The target is a glycoside hydrolase from Bacteroidota.

Target sequence: MLFKKYNCYIVVVLLIFISCHSNKKTTTEQKKEIAYKSVQTKYATLLNVAPSEIHNITLYNFIDKWIGVKYKYGGQTQEGVDCSGFVNILYKEVYQKVLPRSSSDIAKQLKSTTKNKLSEGDILVFDIDGKKSSHVGIYLTNNKFVHSSTSKGVIISSLELPYYQKSFSKAGQL

Starting minibinder sequence: MYTEEKLEKIRYRIPLFFEHRYMEYVADAETLGRDINDPAAIAEFLAQLEETFAAFLPRLLAEEA

Predicted starting complex, target first:
Amino acid sequence: MLFKKYNCYIVVVLLIFISCHSNKKTTTEQKKEIAYKSVQTKYATLLNVAPSEIHNITLYNFIDKWIGVKYKYGGQTQEGVDCSGFVNILYKEVYQKVLPRSSSDIAKQLKSTTKNKLSEGDILVFDIDGKKSSHVGIYLTNNKFVHSSTSKGVIISSLELPYYQKSFSKAGQL
Amino acid sequence: MYTEEKLEKIRYRIPLFFEHRYMEYVADAETLGRDINDPAAIAEFLAQLEETFAAFLPRLLAEEA
């Protein structure tokens, strides 16, 4: 009788400890979940979309690291980056593709798509400063794109603004 | 040496550069909800304009050479 009574208490105590251990998340998993939602919430707000539309976290983590980097002609670093330099680095790190270095050579290789069929990662080509195929960016969603602007460096801009509507030339993928 | 045709292209593209930088400034201000007349925004725009023109002009001259 006494032996069975003590075994019952041991089993109950062990079950309580096992249940408590199985419910803990690691600090690393908690940090990853917070970082994921932080980037998702930030860019959903910036793009004016639902958070569920921000699903390519590799892309948005890349963008978050590069936002505000200054424009520099010929630049390919976080010290300064030009339009095609930024598109090159993004495509290499996010999409594992190597692009031509210049905006004009990128534009020559595009398989064109229409503006109403744009998808995430499509390359946008603009004509600025009196020169064809002189600027490039990466389409995101909701008529928004990321690029290294000649005046502002890495920024998210809207295709709906008159300047970008006027300068838009074509879009596509390689 | 520059031909007269190349000199005219240079003269055309310089004003267009400044026009496009101003249009970008206005577009970015609208996107960010910023006042285009804010003195800090104007100072930043002018500093960036000076830097980007310093890079643009030598490139333009080399392209038309």
């Amino acid at each position: 009788m006494l032996f069975k009574k003590y075994n019952c208490y041991i089993v109950v105590v062990l079950l309580i400890f096992i249940s408590c251990h199985s419910n803990k998340k690691t600090t690393t998993e908690q940090k990853k979940e917070i970082a994921y939602k932080s980037v998702q919430t930030k860019y959903a707000t910036l793009l004016n979309v639902a958070p569920s539309e921000i699903h390519n976290i590799t892309l948005y983590n890349f963008i978050d690291k590069w936002i505000g980097v200054k424009y520099k002609y010929g630049g390919q670093t976080q010290e300064g980056v030009d339009c095609s330099g930024f598109v090159n680095i993004l495509y290499k790190e996010v999409y594992q593709k190597v692009l031509p270095r210049s905006s004009s050579d990128i534009a020559k290789q595009l398989k064109s798509t229409t503006k109403n069929k744009l998808s995430e990662g499509d390359i946008l080509v603009f004509d600025i400063d009196g020169k064809k195929s002189s600027h490039v960016g990466i389409y995101l969603t909701n008529n928004k794109f990321v690029h290294s602007s000649t005046s502002k460096g890495v920024i998210i801009s809207s295709l709906e603004l008159p300047y970008y509507q006027k300068s838009f030339s074509k879009a596509g993928q390689l | 040496m520059y031909t007269e045709e190349k000199l005219e292209k240079i003269r055309y593209r310089i004003p267009l550069f400044f026009e496009h930088r101003y249009m970008e400034y206005v577009a970015d201000a609208e996107t960010l909800g910023r006042d285009i007349n804010d003195p800090a925004a104007i100072a930043e725009f002018l500093a960036q304009l000076e830097e980007t023109f310093a890079a643009f002009l030598p490139r333009l001259l080399a392209e038309e050479a």

All structures here are computed rather than measured, and each change in binding expresses how a structure prediction model scores that variant's interface.

The first mutant combines R21L in the binder's first helix with Q48E in its second, and is predicted to bind worse than the starting design. Originally, binder R21 forms a salt bridge with target D129 and hydrogen bonds with target T150 and Y163, while binder Q48 rests against target S151. Leucine can supply neither the charge nor the hydrogen bonds of arginine, which may explain the decline, but the mutant cannot be placed reliably and the edits cannot be separated. The starting design remains the incumbent, the best design so far.

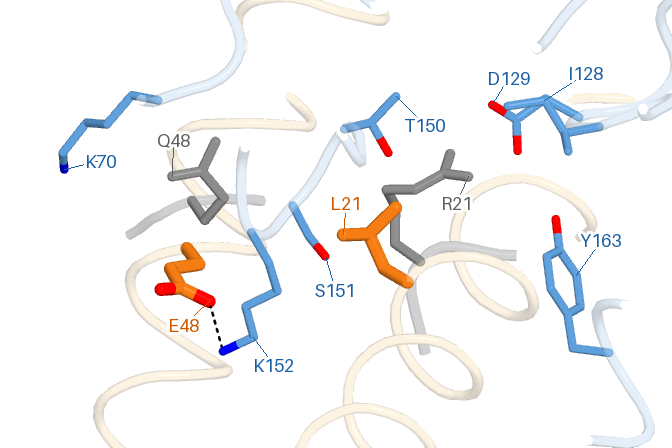
R21L and Q48E near target D129, T150, S151 and Y163, with old side chains in gray, new ones in orange and target residues in blue. Dashes in these pictures mark polar contacts in a single prediction; some don't hold up in repeat predictions, and the text doesn't count them.

Together, R21N, M23F and D28P, all in the first helix, are expected to reduce affinity greatly. In the incumbent, binder M23 lies against target Y163, and binder D28 against target K152 and I155. The mutant has no dependable binding geometry, so any explanation is an inference: asparagine is too short and uncharged to reproduce the R21 salt bridge, phenylalanine adds bulk, and proline tends to disrupt a helix. The edits are discarded.

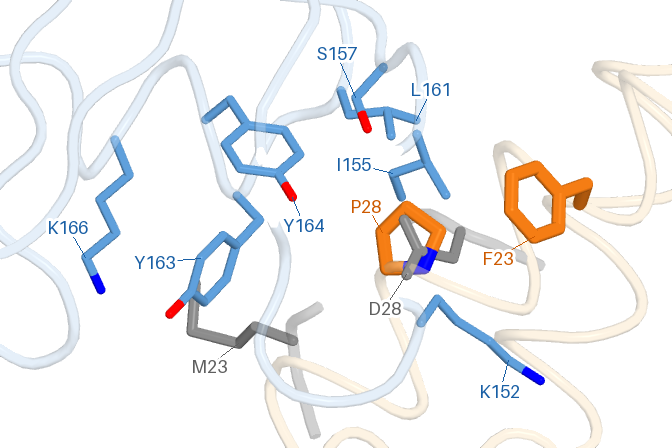
D28P and M23F, with target residues including K152, I155 and Y163.

The single edit Q48R is predicted to bind better. Where glutamine only leans on target S151, arginine reaches from the second helix to hydrogen bond with the backbone of target Y71 and T150. Its length and its donor-rich guanidinium group probably suit the backbone carbonyls in this region. This mutant becomes the incumbent.

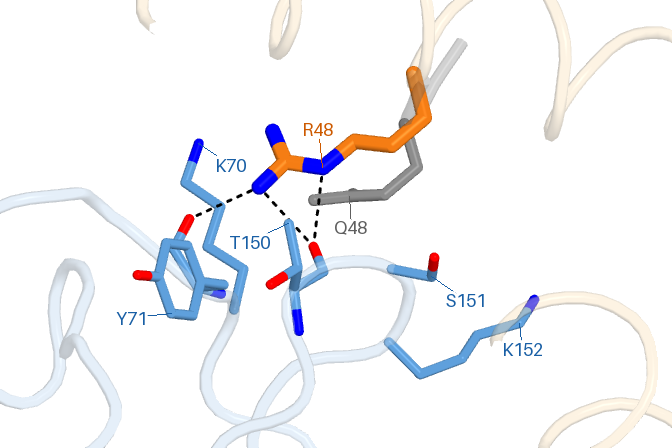
Q48R among target K70, Y71, T150, S151 and K152.

A mutant carrying M23E and D28E is far inferior by the score and is not kept. Binder D28 now hydrogen bonds with target S149 and Y164 as well as touching target K152, and binder M23 still meets target Y163. No trustworthy pose emerges for the mutant. An extra methylene at position 28 could displace the carboxylate from its partners, and a charge at 23 could sit poorly against an aromatic ring, but neither effect is isolated.

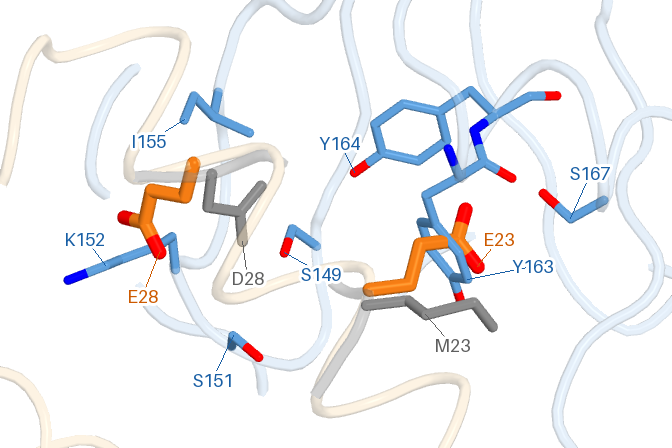
D28E and M23E laid onto the earlier design's pose, near target S149, K152, Y163 and Y164.

Pairing K6Q with A29M in the first helix is predicted to boost binding substantially. Position 6 has no lasting target contact with either side chain, and M29 only grazes target K152, which alanine does not steadily reach. Elsewhere, binder R21 and E24 each regain a hydrogen bond to target T150 seen in the starting design. A subtle change in how the helix sits is possible, but the edited residues' own contacts do not explain so large a gain. Both edits pass into the new incumbent, with neither credited alone.

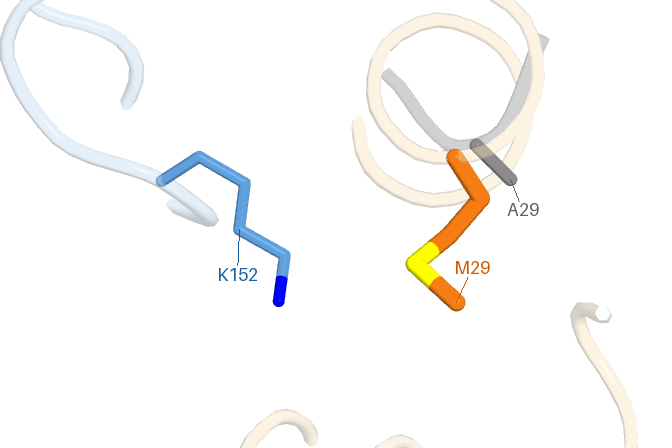
A29M beside target K152.

The combination of R21Y, E24T and R34S is predicted to bind much worse. Binder Y21 lies against target T150 and S151 but lacks arginine's salt bridge to D129 and hydrogen bond to T150. Binder E24 hydrogen bonds with the target's T150 side chain and the backbone of T150 and S151, whereas the shorter threonine merely touches S151. In the binder's loop, R34S removes a positive charge from near target K152. Neither that relief nor new hydrogen bonds from binder H20 and R48 appear to compensate, and the incumbent stands.

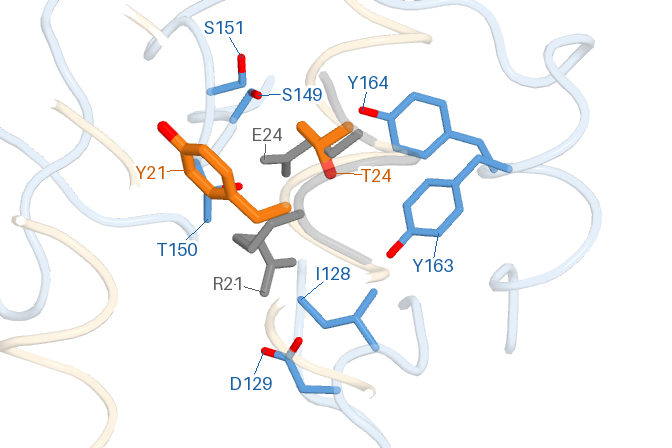
E24T and R21Y, with target residues including D129, T150, S151 and Y163.

Introducing leucines through E24L, E30L and R59L is expected to diminish binding sharply. In the incumbent, binder E30 contacts target L161, and binder R59, in the second helix, contacts target Y73. Leucine might seem compatible with those partners, but at position 24 it cannot accept the hydrogen bonds that glutamate takes from target T150 and S151. That loss is a plausible cause, although the mutant's placement is too uncertain to confirm it. None of the edits is retained.

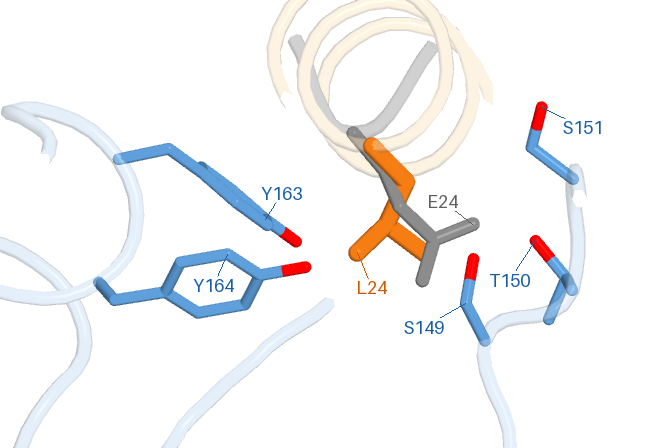
E24L laid onto the earlier design's pose, near target S149, T150, S151, Y163 and Y164.

With H20F and A55G, predicted binding is about unchanged. The pose, however, is different. Binder H20 sits against target I128, D129 and Y163 and hydrogen bonds with Y163, whereas F20 lies on another patch, formed by target K42, T45 and L46. Glycine at binder position 55 lacks alanine's contact with target Y73. The similar outcome therefore does not show that phenylalanine can stand in for histidine at the original site, and the incumbent is kept.

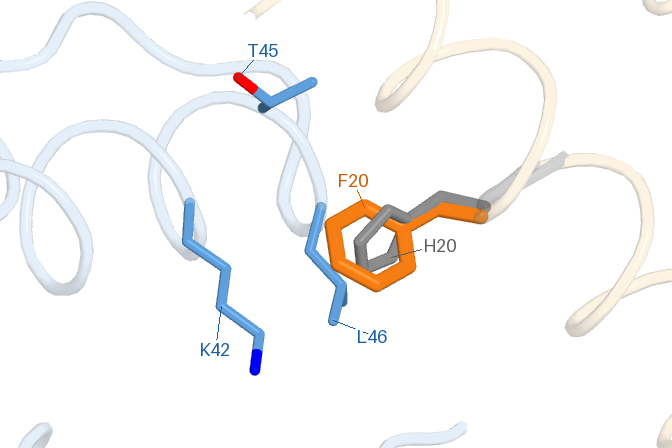
H20F near target K42, T45 and L46, with the old binder laid onto the new pose.

On its own, R21Y is far inferior by the score and is rejected. Tyrosine again rests on target T150 and S151, giving up the salt bridge to target D129 and the hydrogen bond to T150. Nearby contacts rearrange, with binder H20 gaining a hydrogen bond to target T150 and binder E24 losing its contact with target Y163. This edit is thus sufficient for a large predicted loss without E24T or R34S, suggesting that position 21 needs arginine's charge and hydrogen bonding more than mere bulk.

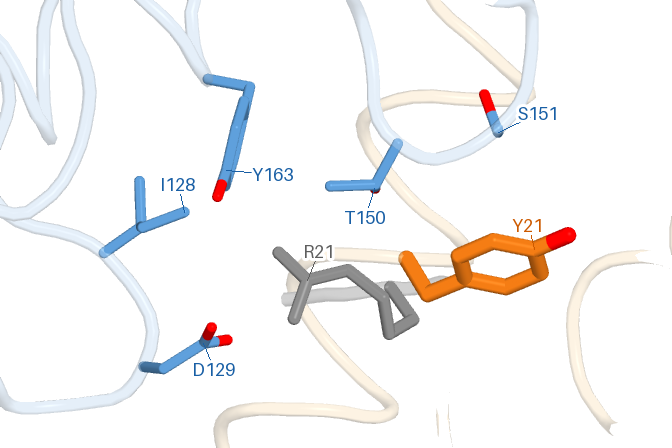
R21Y among target I128, D129, T150, S151 and Y163.

R13I, in the first helix, is expected to reduce affinity severely. Binder R13 hydrogen bonds with the backbone of target D129 and lies along target G130 and K131. The isoleucine mutant adopts another pose, in which I13 only brushes target T41 and T45. Arginine may help hold the helix against this target loop through a bond that a short, nonpolar side chain cannot make. The incumbent keeps R13.

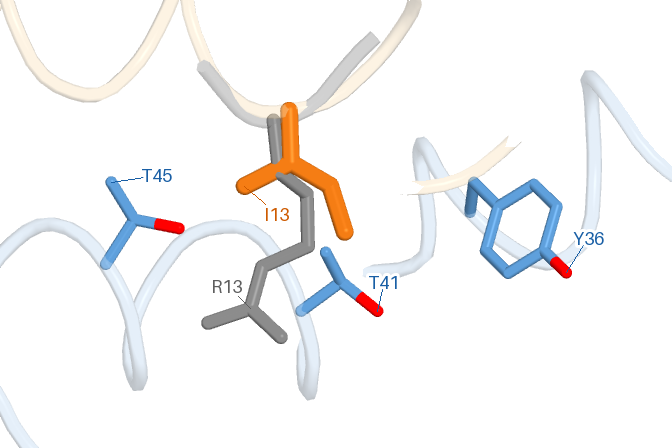
R13I near target Y36, T41 and T45, with the old binder laid onto the new pose.

The mutant with E24Q, Y25S and R48Y is predicted to bind far worse. In its altered pose, binder Q24 touches target S157 instead of bonding with T150 and S151. Binder S25 loses tyrosine's glancing contact with target S151, and Y48 replaces arginine's backbone hydrogen bonds with no stable contact at all. Disturbing polar anchors on both helices probably unseats the binder, though the share of each edit is unknown. All are dropped.

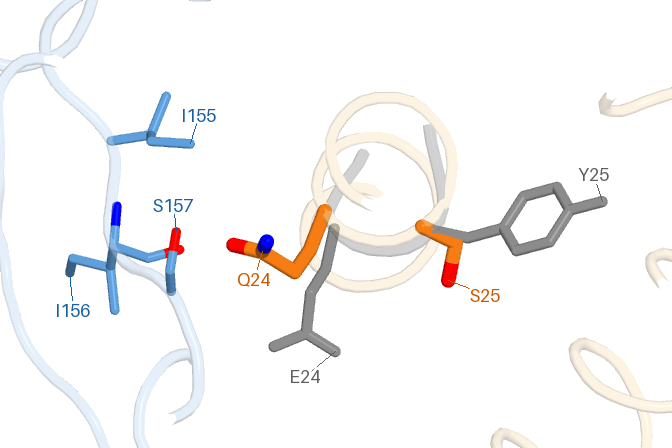
E24Q and Y25S near target I155, I156 and S157, with the old binder laid onto the new pose.

I36K leaves the expected affinity essentially where it is. This binder loop position makes no persistent contact with the target as either isoleucine or lysine, which is consistent with its tolerating a very different side chain. The edit is not carried forward.

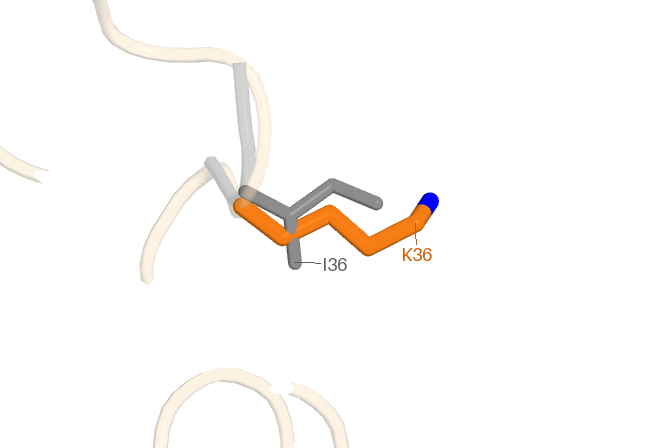
I36K, with no target residue close enough to be drawn.

R13Q is predicted to diminish binding greatly. Arginine's contacts with target D129, G130 and K131 have no clear counterpart, because the mutant fails to settle into a credible pose. Glutamine can donate hydrogen bonds yet fares badly, as isoleucine does, so polarity alone seems insufficient. The position probably depends on arginine's reach, its charge or both, and R13 stays.

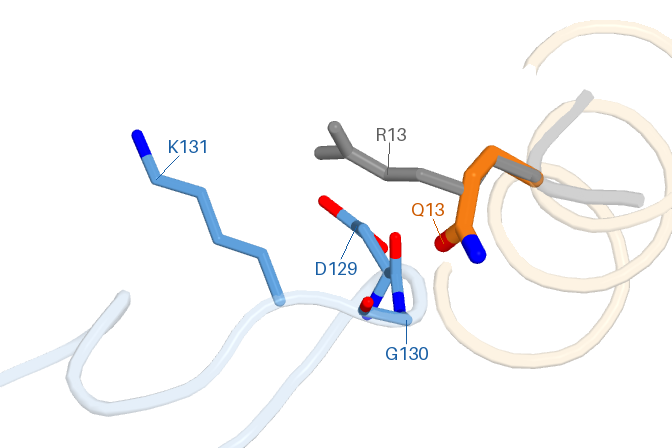
R13Q laid onto the earlier design's pose, beside target D129, G130 and K131.

By the score, M29R is markedly inferior to the incumbent. Methionine's light contact with target K152 disappears, and arginine finds no steady partner. Binder E24 also shifts, exchanging its hydrogen bonds to target T150 for ones to the S149 and S151 side chains. Repulsion from target K152 may contribute. Since the bond between E24 and T150 also returns in the mutant that introduces M29, methionine may favor this arrangement indirectly, and it is retained.

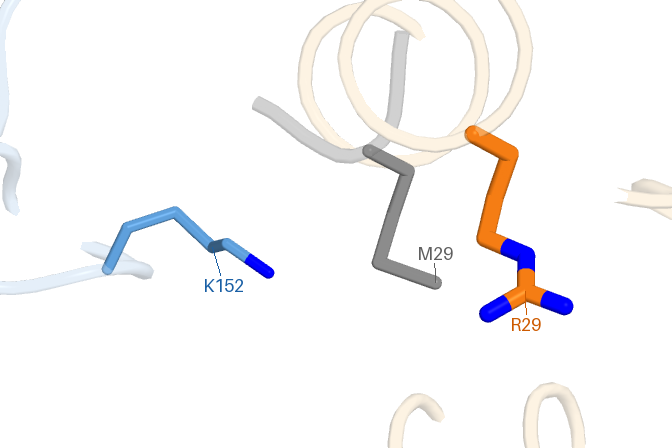
M29R beside target K152.

Taken together, P15R, M23Q and F53Y are expected to enhance affinity. Binder positions 15 and 53 make no sustained target contact before or after, and Q23 lies against target Y163 as methionine does. The changes appear nearby: binder F17 now meets target D129, and binder H20 trades its hydrogen bond to target Y163 for bonds to the side chain and backbone of D129. Removing a proline from the first helix might let it sit better, but no mutant tests that alone. This design becomes the incumbent.

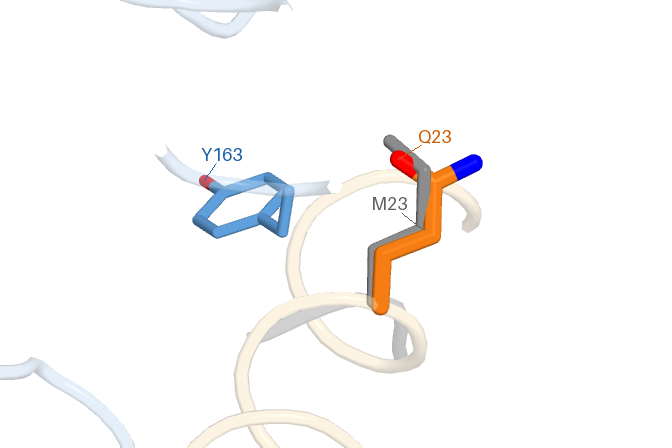
M23Q beside target Y163.

R13N with E30I is predicted to bind much worse and is set aside. In the incumbent, binder R13 bonds with the backbone of target D129 and touches G130, while binder E30 only skims target L161. The mutant's contacts cannot be assigned with confidence. Loss of arginine is the likelier cause, given the results for R13I and R13Q, though a contribution from E30I cannot be excluded.

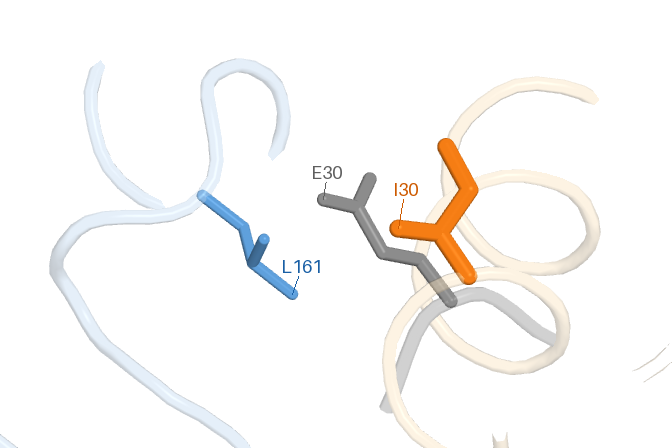
E30I laid onto the earlier design's pose, near target L161.

The best design overall carries K6Q, P15R, M23Q, A29M, Q48R and F53Y. It is predicted to bind far better than the starting design, with a confidently modelled interface.

Final sequence: MYTEEQLEKIRYRIRLFFEHRYQEYVADMETLGRDINDPAAIAEFLARLEETYAAFLPRLLAEEA

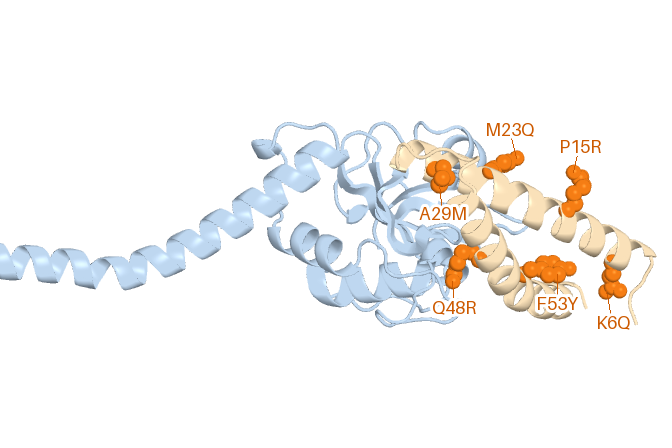
The whole final complex, with the target in pale blue, the binder in pale orange and side chains that differ from the start as orange spheres.

The predictions favor a binder that grips the target loops around D129 and T150 with well-placed polar side chains from its first helix. Single edits give the clearest support to arginine at binder positions 13 and 21, the former bonding to the backbone of target D129 and the latter pairing with its charge. The modelled contacts also favor histidine at 20 for target D129, glutamate at 24 for target T150 and S151, and aspartate at 28 for target S149 and Y164, although these positions are varied only in combination. On the second helix, arginine is preferred to glutamine at 48, where it reaches the backbone of target Y71.

Around this core, the favored design has an uncharged side chain at binder position 23 against target Y163, methionine at 29, and salt bridges from binder E44 and E63 to target K152 and K131, respectively, whose importance is untested. The predictions argue against replacing the arginines at 13 and 21 with neutral residues or placing arginine at 29 and, less directly, against altering the carboxylates at 24 and 28 or putting proline in the first helix. Positions with little target contact also deserve attention, since edits there can accompany gains in the central hydrogen bonds and in predicted binding.